The target is a thioredoxin domain-containing protein from a fungus of the class Dothideomycetes. The site considered here consists mostly of loops, and the binder is a nanobody of 121 residues. All structures and binding effects below are model predictions, and experiments might show otherwise.

Target sequence: MAQPIPIQSPLHLRALLSSTPVVVADFHATWCGPCHAIAPIFSQLSTTNSTPSSIVFVKIDVDAQKEIAREYGVSAMPTFLVFKEGTVVETVRGANVPALKVVVERARAWGEEISRAKKSREEERKKAEETKKSGEGEEVKGEETTVSGSYGISKGSGWKMSLS

Starting nanobody: QVQLQESGGGLVQAGGSLRLSCAASRSNLSIDKTNWYRQPPGMQRELVATIYRNGKTEYADSVKGRFTISRDRARNTVYLQMNSLKPEDTGVYYCNAGIYDASEGLVRDYWGQGTQVTVSS

Co-folded model of the target and the binder:
Amino acid sequence: MAQPIPIQSPLHLRALLSSTPVVVADFHATWCGPCHAIAPIFSQLSTTNSTPSSIVFVKIDVDAQKEIAREYGVSAMPTFLVFKEGTVVETVRGANVPALKVVVERARAWGEEISRAKKSREEERKKAEETKKSGEGEEVKGEETTVSGSYGISKGSGWKMSLS
Amino acid sequence: QVQLQESGGGLVQAGGSLRLSCAASRSNLSIDKTNWYRQPPGMQRELVATIYRNGKTEYADSVKGRFTISRDRARNTVYLQMNSLKPEDTGVYYCNAGIYDASEGLVRDYWGQGTQVTVSS
């Protein structure tokens, strides 16, 4: 299973958020002591739980990705955010191993449920298209379920870690 | 709570010197990193200098060789010595620190209110 993916840019994170049902993010810094203390646990959770179609784990250096840290209002580290279909649904602040494990367990379950639902809709669409192909011309409207847009952390003024 | 207070700003002629201080409101703090930022008039805030817990320092290219960040652990105070000042060094200087909280297992980000530095030609 995969190690956490280092986020390279805001576009990189947005691409993962749009393509992956659940993303678990570790916001950290190289100078942050408690970040180093919990990093092996986060890596282990990534290795154990990552499934590209359901849940991926990322790590975000707040000094390298100031725009991302500002967007999600991260002013303490480590901070773990869980994104469900692009929307922040859980936050764990600090090197709290029990809380992180609980949140990851829930995140994995959400990722599996969403992935299963997407596969089921795709199979129904394929059957409808096969029926249309053999039955002449009646078009079945494809229907995709999308989670309502990513609400979440707005662009914040007053980010303490921002270089503006 | 913890508050950071900058001092030492003022008006100085080009070529002059100033020493800024950033004092924390409490003793016995575990400070992982302290930054100095500045905001020139009408511009975005920019990083000037950093000192880490282990004493390592980093500087913006525009101030290397002229500015020195240092720390007095006994007084919980960080300094920015600014020499050979230029008009383009004018701005509001902010202290920013990451302070460890053992009870929460995290490092929190704190900012001072800023001190004005004006360098006249």

Residues are numbered sequentially along each chain, not by an antibody scheme. The site comprises target residues Trp31 to Pro34, Asp63, Ser75 to Pro78, and Arg93 to Asn96.

In the starting complex, binder residues Asp32 and Lys33 of CDR1 and Tyr52 of CDR2 gather around target Trp31, and Lys33 forms a salt bridge with target Asp63. In CDR3, Gly105, Val107 and Asp109 make backbone-to-backbone hydrogen bonds with target Ala95, Met77 and Ser75, respectively. Each variant is made from and compared with the best design so far, called the template.

The predicted affinity of Asp32Ile/Glu104Lys/Leu106His is severely compromised. In the template, Asp32 lies against target Trp31, Glu104 grazes target Arg93, and Leu106 rests on target Ala76, Arg93 and Gly94. The variant cannot be placed reliably on the target. A lysine near Arg93 may be repelled, but no single replacement can be blamed.

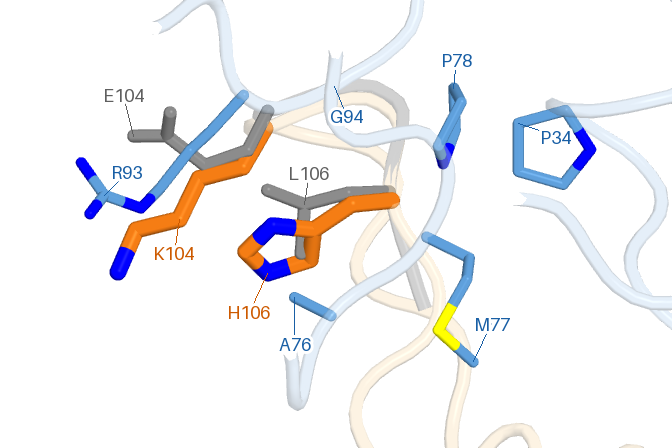
Leu106His and Glu104Lys near target Ala76, Arg93 and Gly94, with old side chains in gray, new ones in orange and target residues in blue. Throughout, dashed lines are the polar contacts of just the one model drawn; a bond that most other predictions lack is treated as absent in the text.

Our calculations indicate that Tyr52Pro disfavors complex formation. The CDR2 tyrosine lies against target Trp31, whereas proline makes no lasting contact. Its compact ring probably cannot reach the indole, and it may also distort the loop.

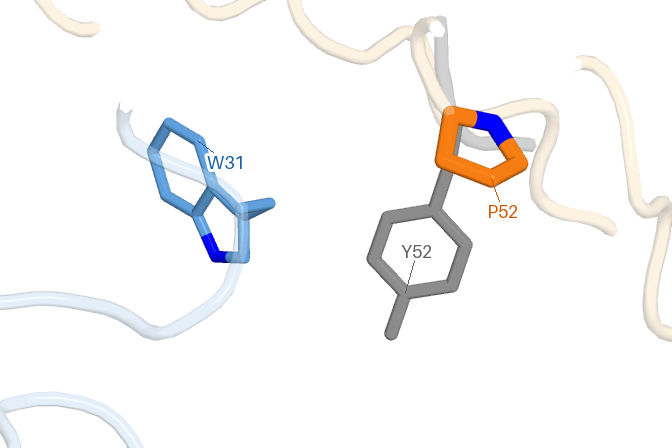
Tyr52Pro beside target Trp31.

Were the binder to take on Tyr52Phe, the expected result would be little change in binding. Phenylalanine meets target Trp31 as tyrosine does, which suggests that the hydroxyl contributes little. The template keeps tyrosine.

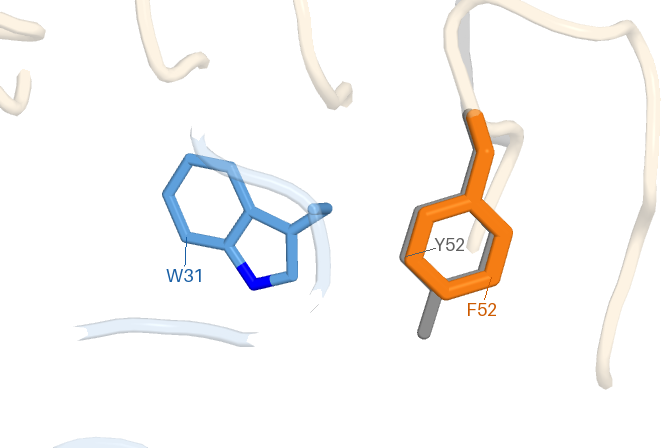
Tyr52Phe beside target Trp31.

The Tyr100Asn/Leu106Ile/Tyr110Leu variant, modelled with the target, is seemingly a weaker binder. Within CDR3, Asn100 only brushes target Pro34, which the tyrosine covers. Ile106 keeps the leucine's partners, and position 110 has no steady contact in either form. Elsewhere, binder Tyr52 loses its packing against target Trp31, as does binder Asp109 against target Ser75. Uncovering the nonpolar proline ring is a plausible cause, though it is not tested alone.

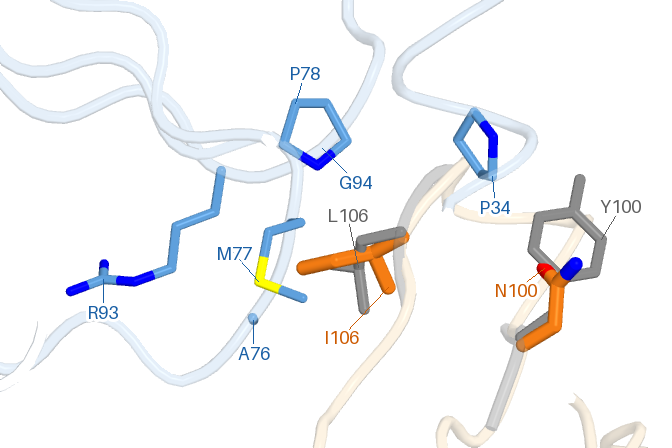
Leu106Ile and Tyr100Asn with target Pro34, Ala76, Arg93 and Gly94.

The binder is next changed by Gly105Asn. What follows is a large predicted impairment of binding. The CDR3 glycine hydrogen-bonds to the backbone of target Ala95, while the variant has no dependable bound arrangement. Asparagine could in principle make the same bond, so its polar side chain may suit this spot poorly or favor another loop shape.

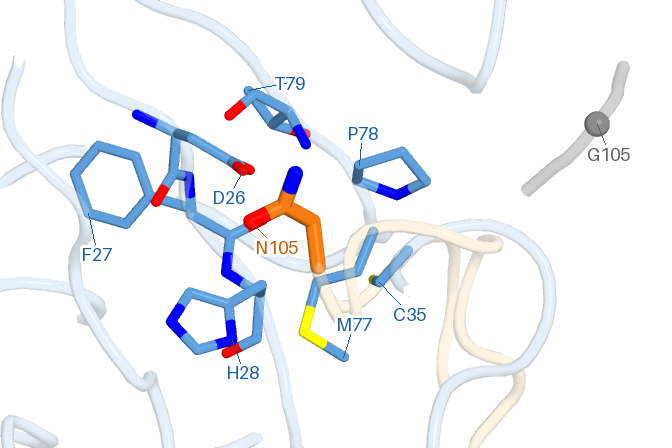
Gly105Asn laid onto the template's pose, with target residues including His28, Cys35, Met77 and Pro78.

For Tyr100Ile/Leu106Phe/Asp109Thr, computed affinity falls sharply. Ile100 still meets target Pro34, but Phe106 retains only target Ala76 and Gly94, losing Arg93. Thr109 gives up the backbone bond to target Ser75 and barely reaches that residue. Binder Asp32 gains a hydrogen bond to the backbone of target Gly33. CDR3 appears less well seated, although the replacements cannot be judged separately.

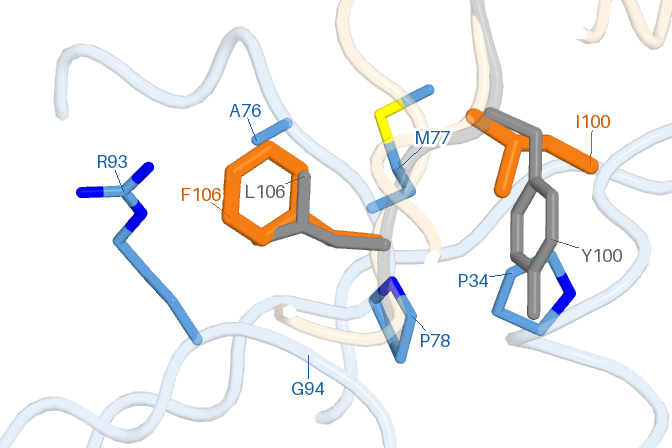
Leu106Phe and Tyr100Ile with target Pro34, Ala76, Arg93 and Gly94.

Calculations on Asp32Trp/Lys33Thr/Asp109Asn indicate that it disfavors the complex. Trp32 finds no stable partner, Thr33 touches target Trp31 but cannot form the salt bridge to Asp63, and Asn109 leaves target Ser75 for Trp31. The nanobody shifts, bringing its Asn35 against target Trp31 and its Tyr37 into a hydrogen bond with target Asp63. These new contacts apparently do not repay the lost ones.

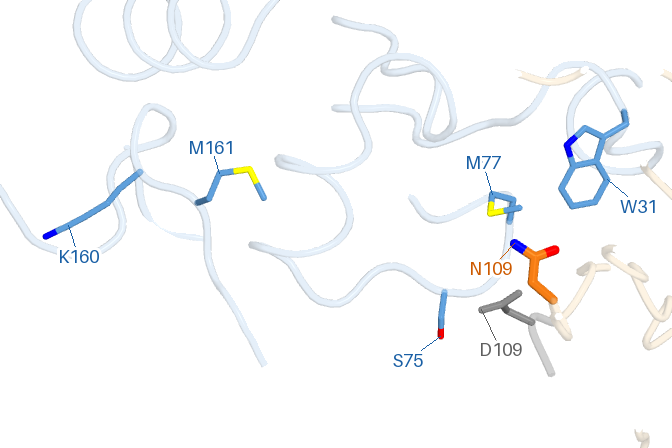
Asp109Asn with target Trp31, Ser75 and Met77.

With Tyr52Leu, the binder would be expected to bind about as well as before. Leucine takes over the contact with target Trp31, suggesting that a sizeable nonpolar side chain suffices and an aromatic ring is optional. The template is unchanged.

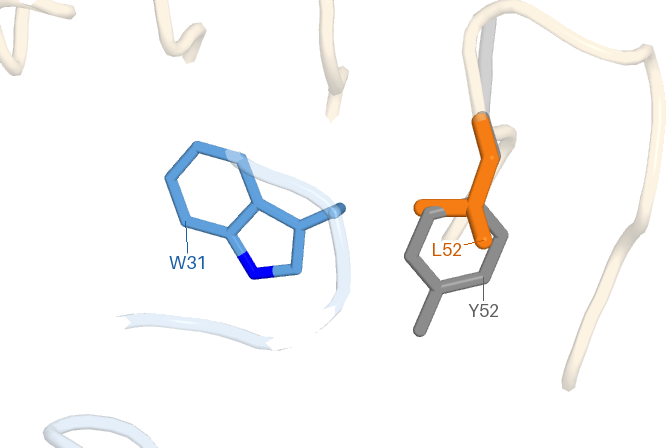
Tyr52Leu beside target Trp31.

Modelled with the target, Tyr52Ser/Asn96Ser/Glu104Asn appears to be a much weaker binder. No trustworthy pose emerges. In the template, the binder's Asn96 has no steady target contact and Glu104 only skims target Arg93 to Ala95. Suspicion therefore falls on the small, polar serine that replaces tyrosine against target Trp31, though the other replacements could affect the shape of CDR3.

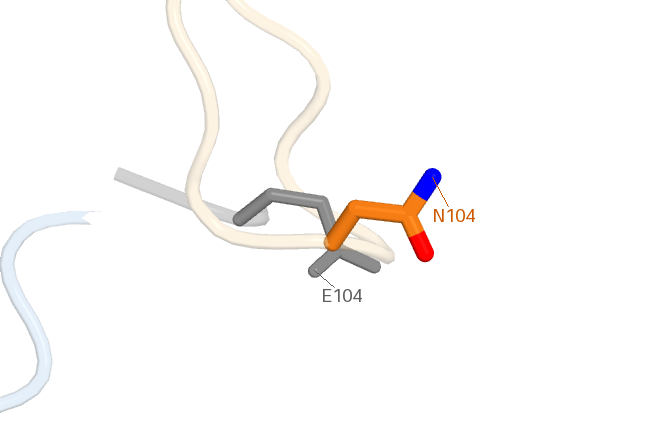
Glu104Asn, with no target residue close enough to be drawn.

The binder is changed by Asp32Tyr, and the predicted consequence is enhanced binding. Aspartate at this CDR1 position contacts only target Trp31, while tyrosine extends across Trp31, Gly33 and Pro34. An indole, a glycine and a proline offer a largely nonpolar surface, which probably suits a broad ring better than a short carboxylate that is costly to remove from water. This variant becomes the template.

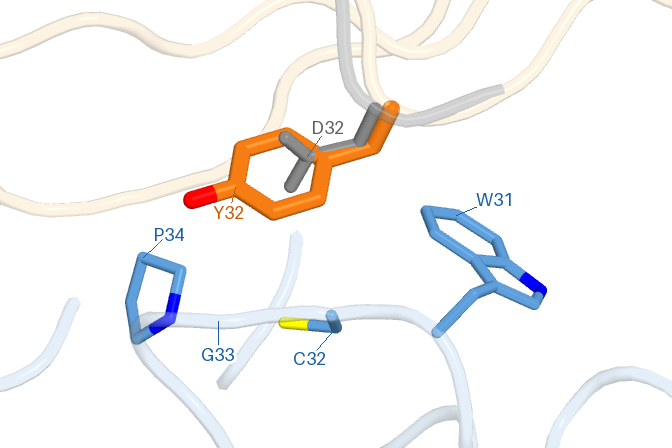
Asp32Tyr with target Trp31, Cys32, Gly33 and Pro34.

The predicted affinity of Leu106Thr is essentially unaltered. Threonine keeps target Ala76 and Arg93 as partners and exchanges Gly94 for Met77, while binder Glu104 settles against target Arg93. Position 106 thus seems to tolerate a smaller, more polar residue. Leucine stays in the template.

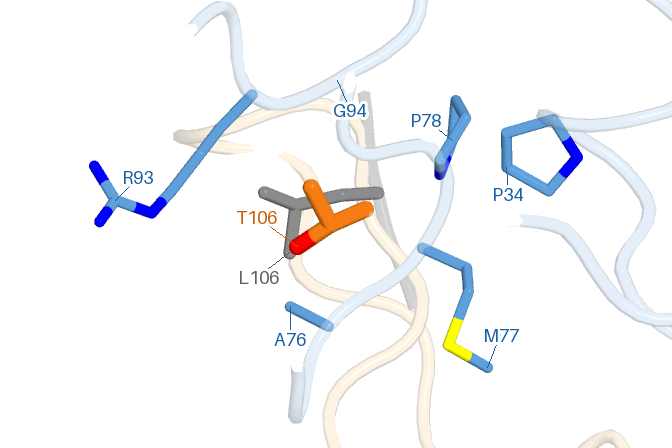
Leu106Thr with target Ala76, Met77, Arg93 and Gly94.

By our calculations, Glu104Asp disfavors complex formation. Both acids touch the target only lightly, but the shorter one no longer reaches target Ala95. Binder Gly105 also loses its backbone bond to that alanine, and binder Asp109 its packing on target Ser75, although binder Leu106 gains target Met77. A conservative replacement at the margin can apparently unsettle its neighbors in the loop.

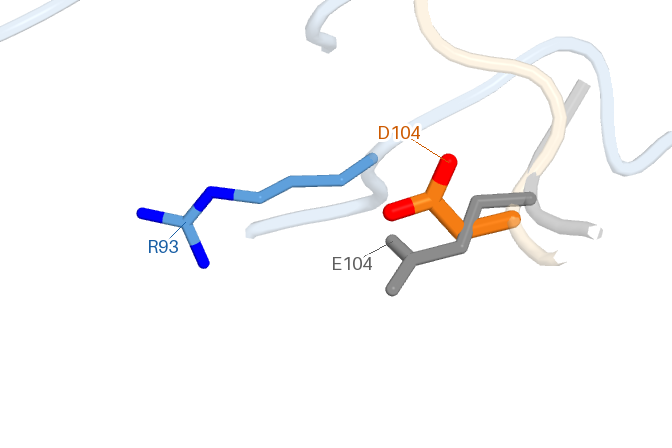
Glu104Asp beside target Arg93.

Were the binder to take on Tyr32Asp/Ser103Asp/Asp109Glu, binding would be expected to stay about the same. The restored Asp32 touches only target Trp31, and position 103 remains out of contact. Glu109 keeps the backbone bond to target Ser75 without packing against it, and binder Arg108 gains contact with target Ala76. Since tyrosine at 32 is favorable on its own, the other replacements may offset its removal. The template retains Tyr32.

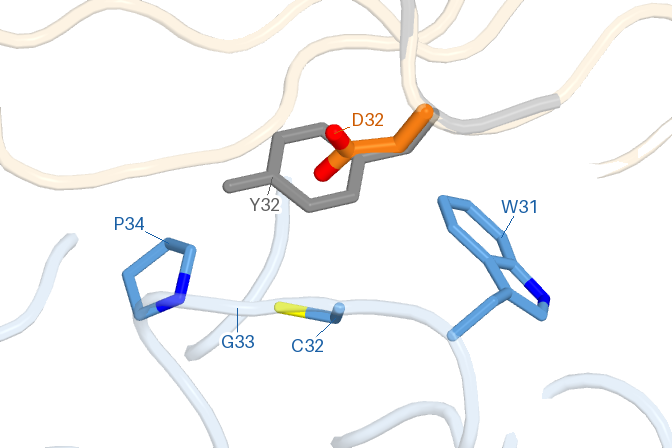
Tyr32Asp with target Trp31, Cys32, Gly33 and Pro34.

The Gly105Leu variant, modelled in the complex, is seemingly a stronger binder. Leucine preserves the backbone bond to target Ala95 and also packs against that residue. The earlier result with asparagine is therefore unlikely to reflect a simple lack of room. The two side chains are similar in size, and the nonpolar one is presumably the better match for alanine. Leu105 joins Tyr32 in the template.

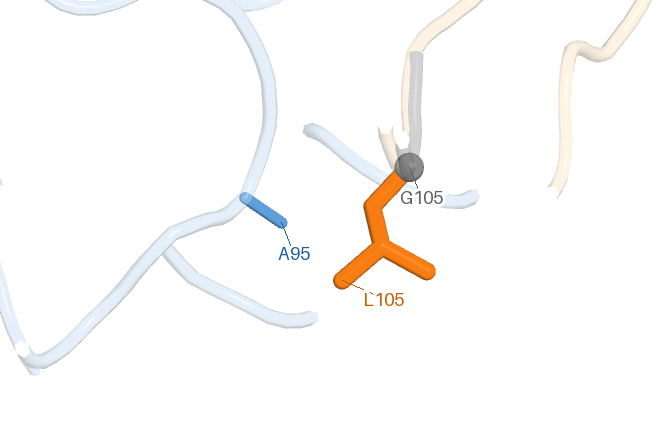
Gly105Leu beside target Ala95.

The binder is now changed by Tyr52Asn. What follows is a severe predicted impairment of binding. Tyrosine rests on target Trp31 in the template, whereas the variant cannot be positioned with confidence. Phenylalanine and leucine both serve here and proline serves less well, so the likely requirement is a hydrophobic side chain long enough to reach the indole.

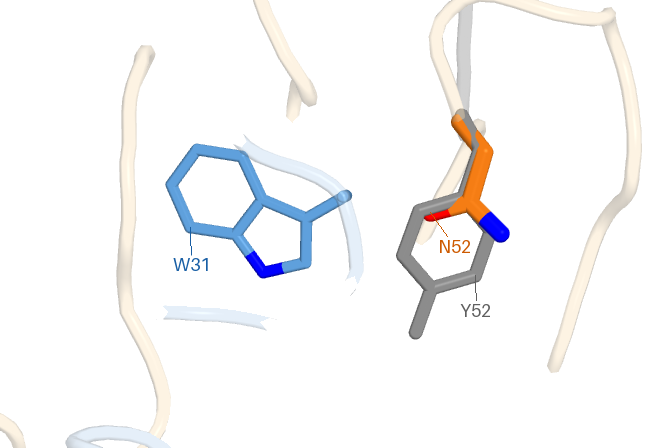
Tyr52Asn laid onto the template's pose, beside target Trp31.

Computed affinity for Arg108His is compromised. The CDR3 arginine sits close to the like charge of target Arg93, and histidine removes that pairing while packing against target Ala76. Both changes look helpful, so the contacts do not explain the result. Arginine is retained.

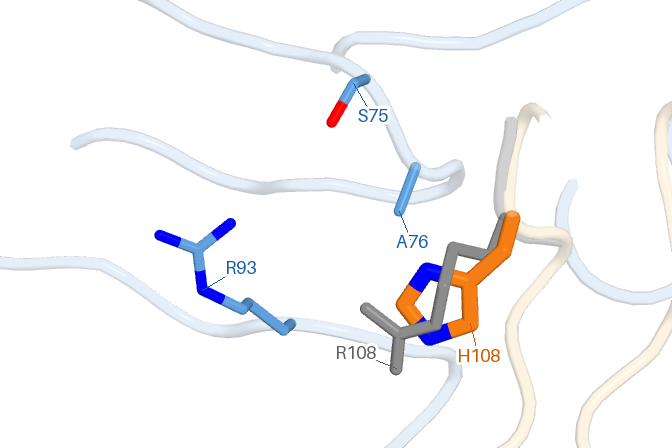
Arg108His with target Ser75, Ala76 and Arg93.

Our calculations indicate that Gly98Phe/Glu104Leu/Asp109Pro favors complex formation. Gly98 in CDR3 has no steady target contact, but phenylalanine reaches target Trp31 and Met77, both good partners for an aromatic ring. Leu104 gives up the salt bridge that glutamate makes with target Arg93 in this template and only grazes the surface. Pro109 still rests on target Ser75 but loses the backbone bond, consistent with proline's lack of an amide hydrogen. The new nonpolar packing may outweigh these polar losses, although no variant isolates it. All three replacements are carried forward.

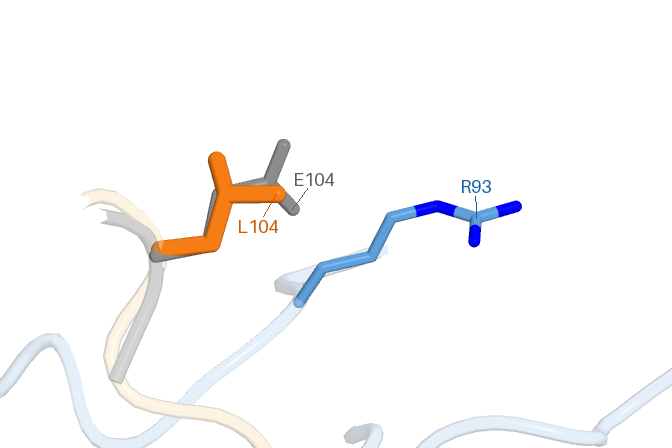
Glu104Leu beside target Arg93.

The best design overall is thus Asp32Tyr/Gly98Phe/Glu104Leu/Gly105Leu/Asp109Pro. It is predicted to bind far better than the starting nanobody, and its interface is modelled with confidence.

Final sequence: QVQLQESGGGLVQAGGSLRLSCAASRSNLSIYKTNWYRQPPGMQRELVATIYRNGKTEYADSVKGRFTISRDRARNTVYLQMNSLKPEDTGVYYCNAFIYDASLLLVRPYWGQGTQVTVSS

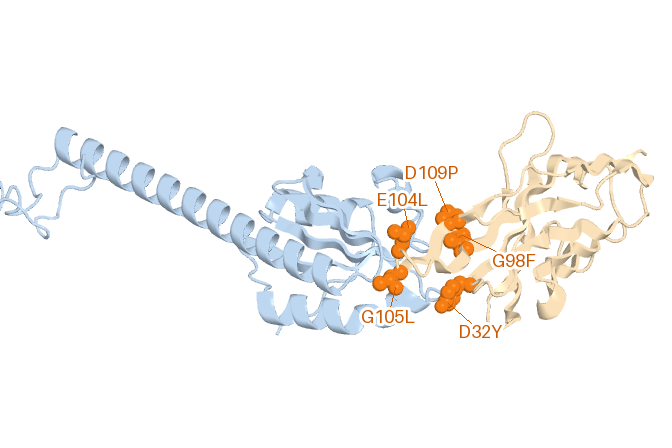
The whole final complex, with the target in pale blue, the binder in pale orange and the side chains that differ from the start as orange spheres.

The predictions favor a binder that surrounds target Trp31 and Pro34 with nonpolar surface. On the binder, this means tyrosine at 32 and a substantial hydrophobic residue at 52, where tyrosine, phenylalanine and leucine are comparable. Phe98, Tyr100 and Lys33, with its salt bridge to target Asp63, complete this patch, although each is examined only alongside other replacements.

Along CDR3, the favored design keeps backbone bonds from Leu105 to target Ala95 and from Val107 to target Met77. Leucine at 105 adds useful packing, leucine or threonine serves at 106, and arginine is preferred to histidine at 108. The salt bridge from 104 and the backbone bond from 109 can be given up, at least in the company of Phe98. The predictions argue against proline or asparagine at 52, asparagine at 105 and aspartate at 104, and they suggest caution with combined replacements that uncover target Pro34 or break the salt bridge to target Asp63.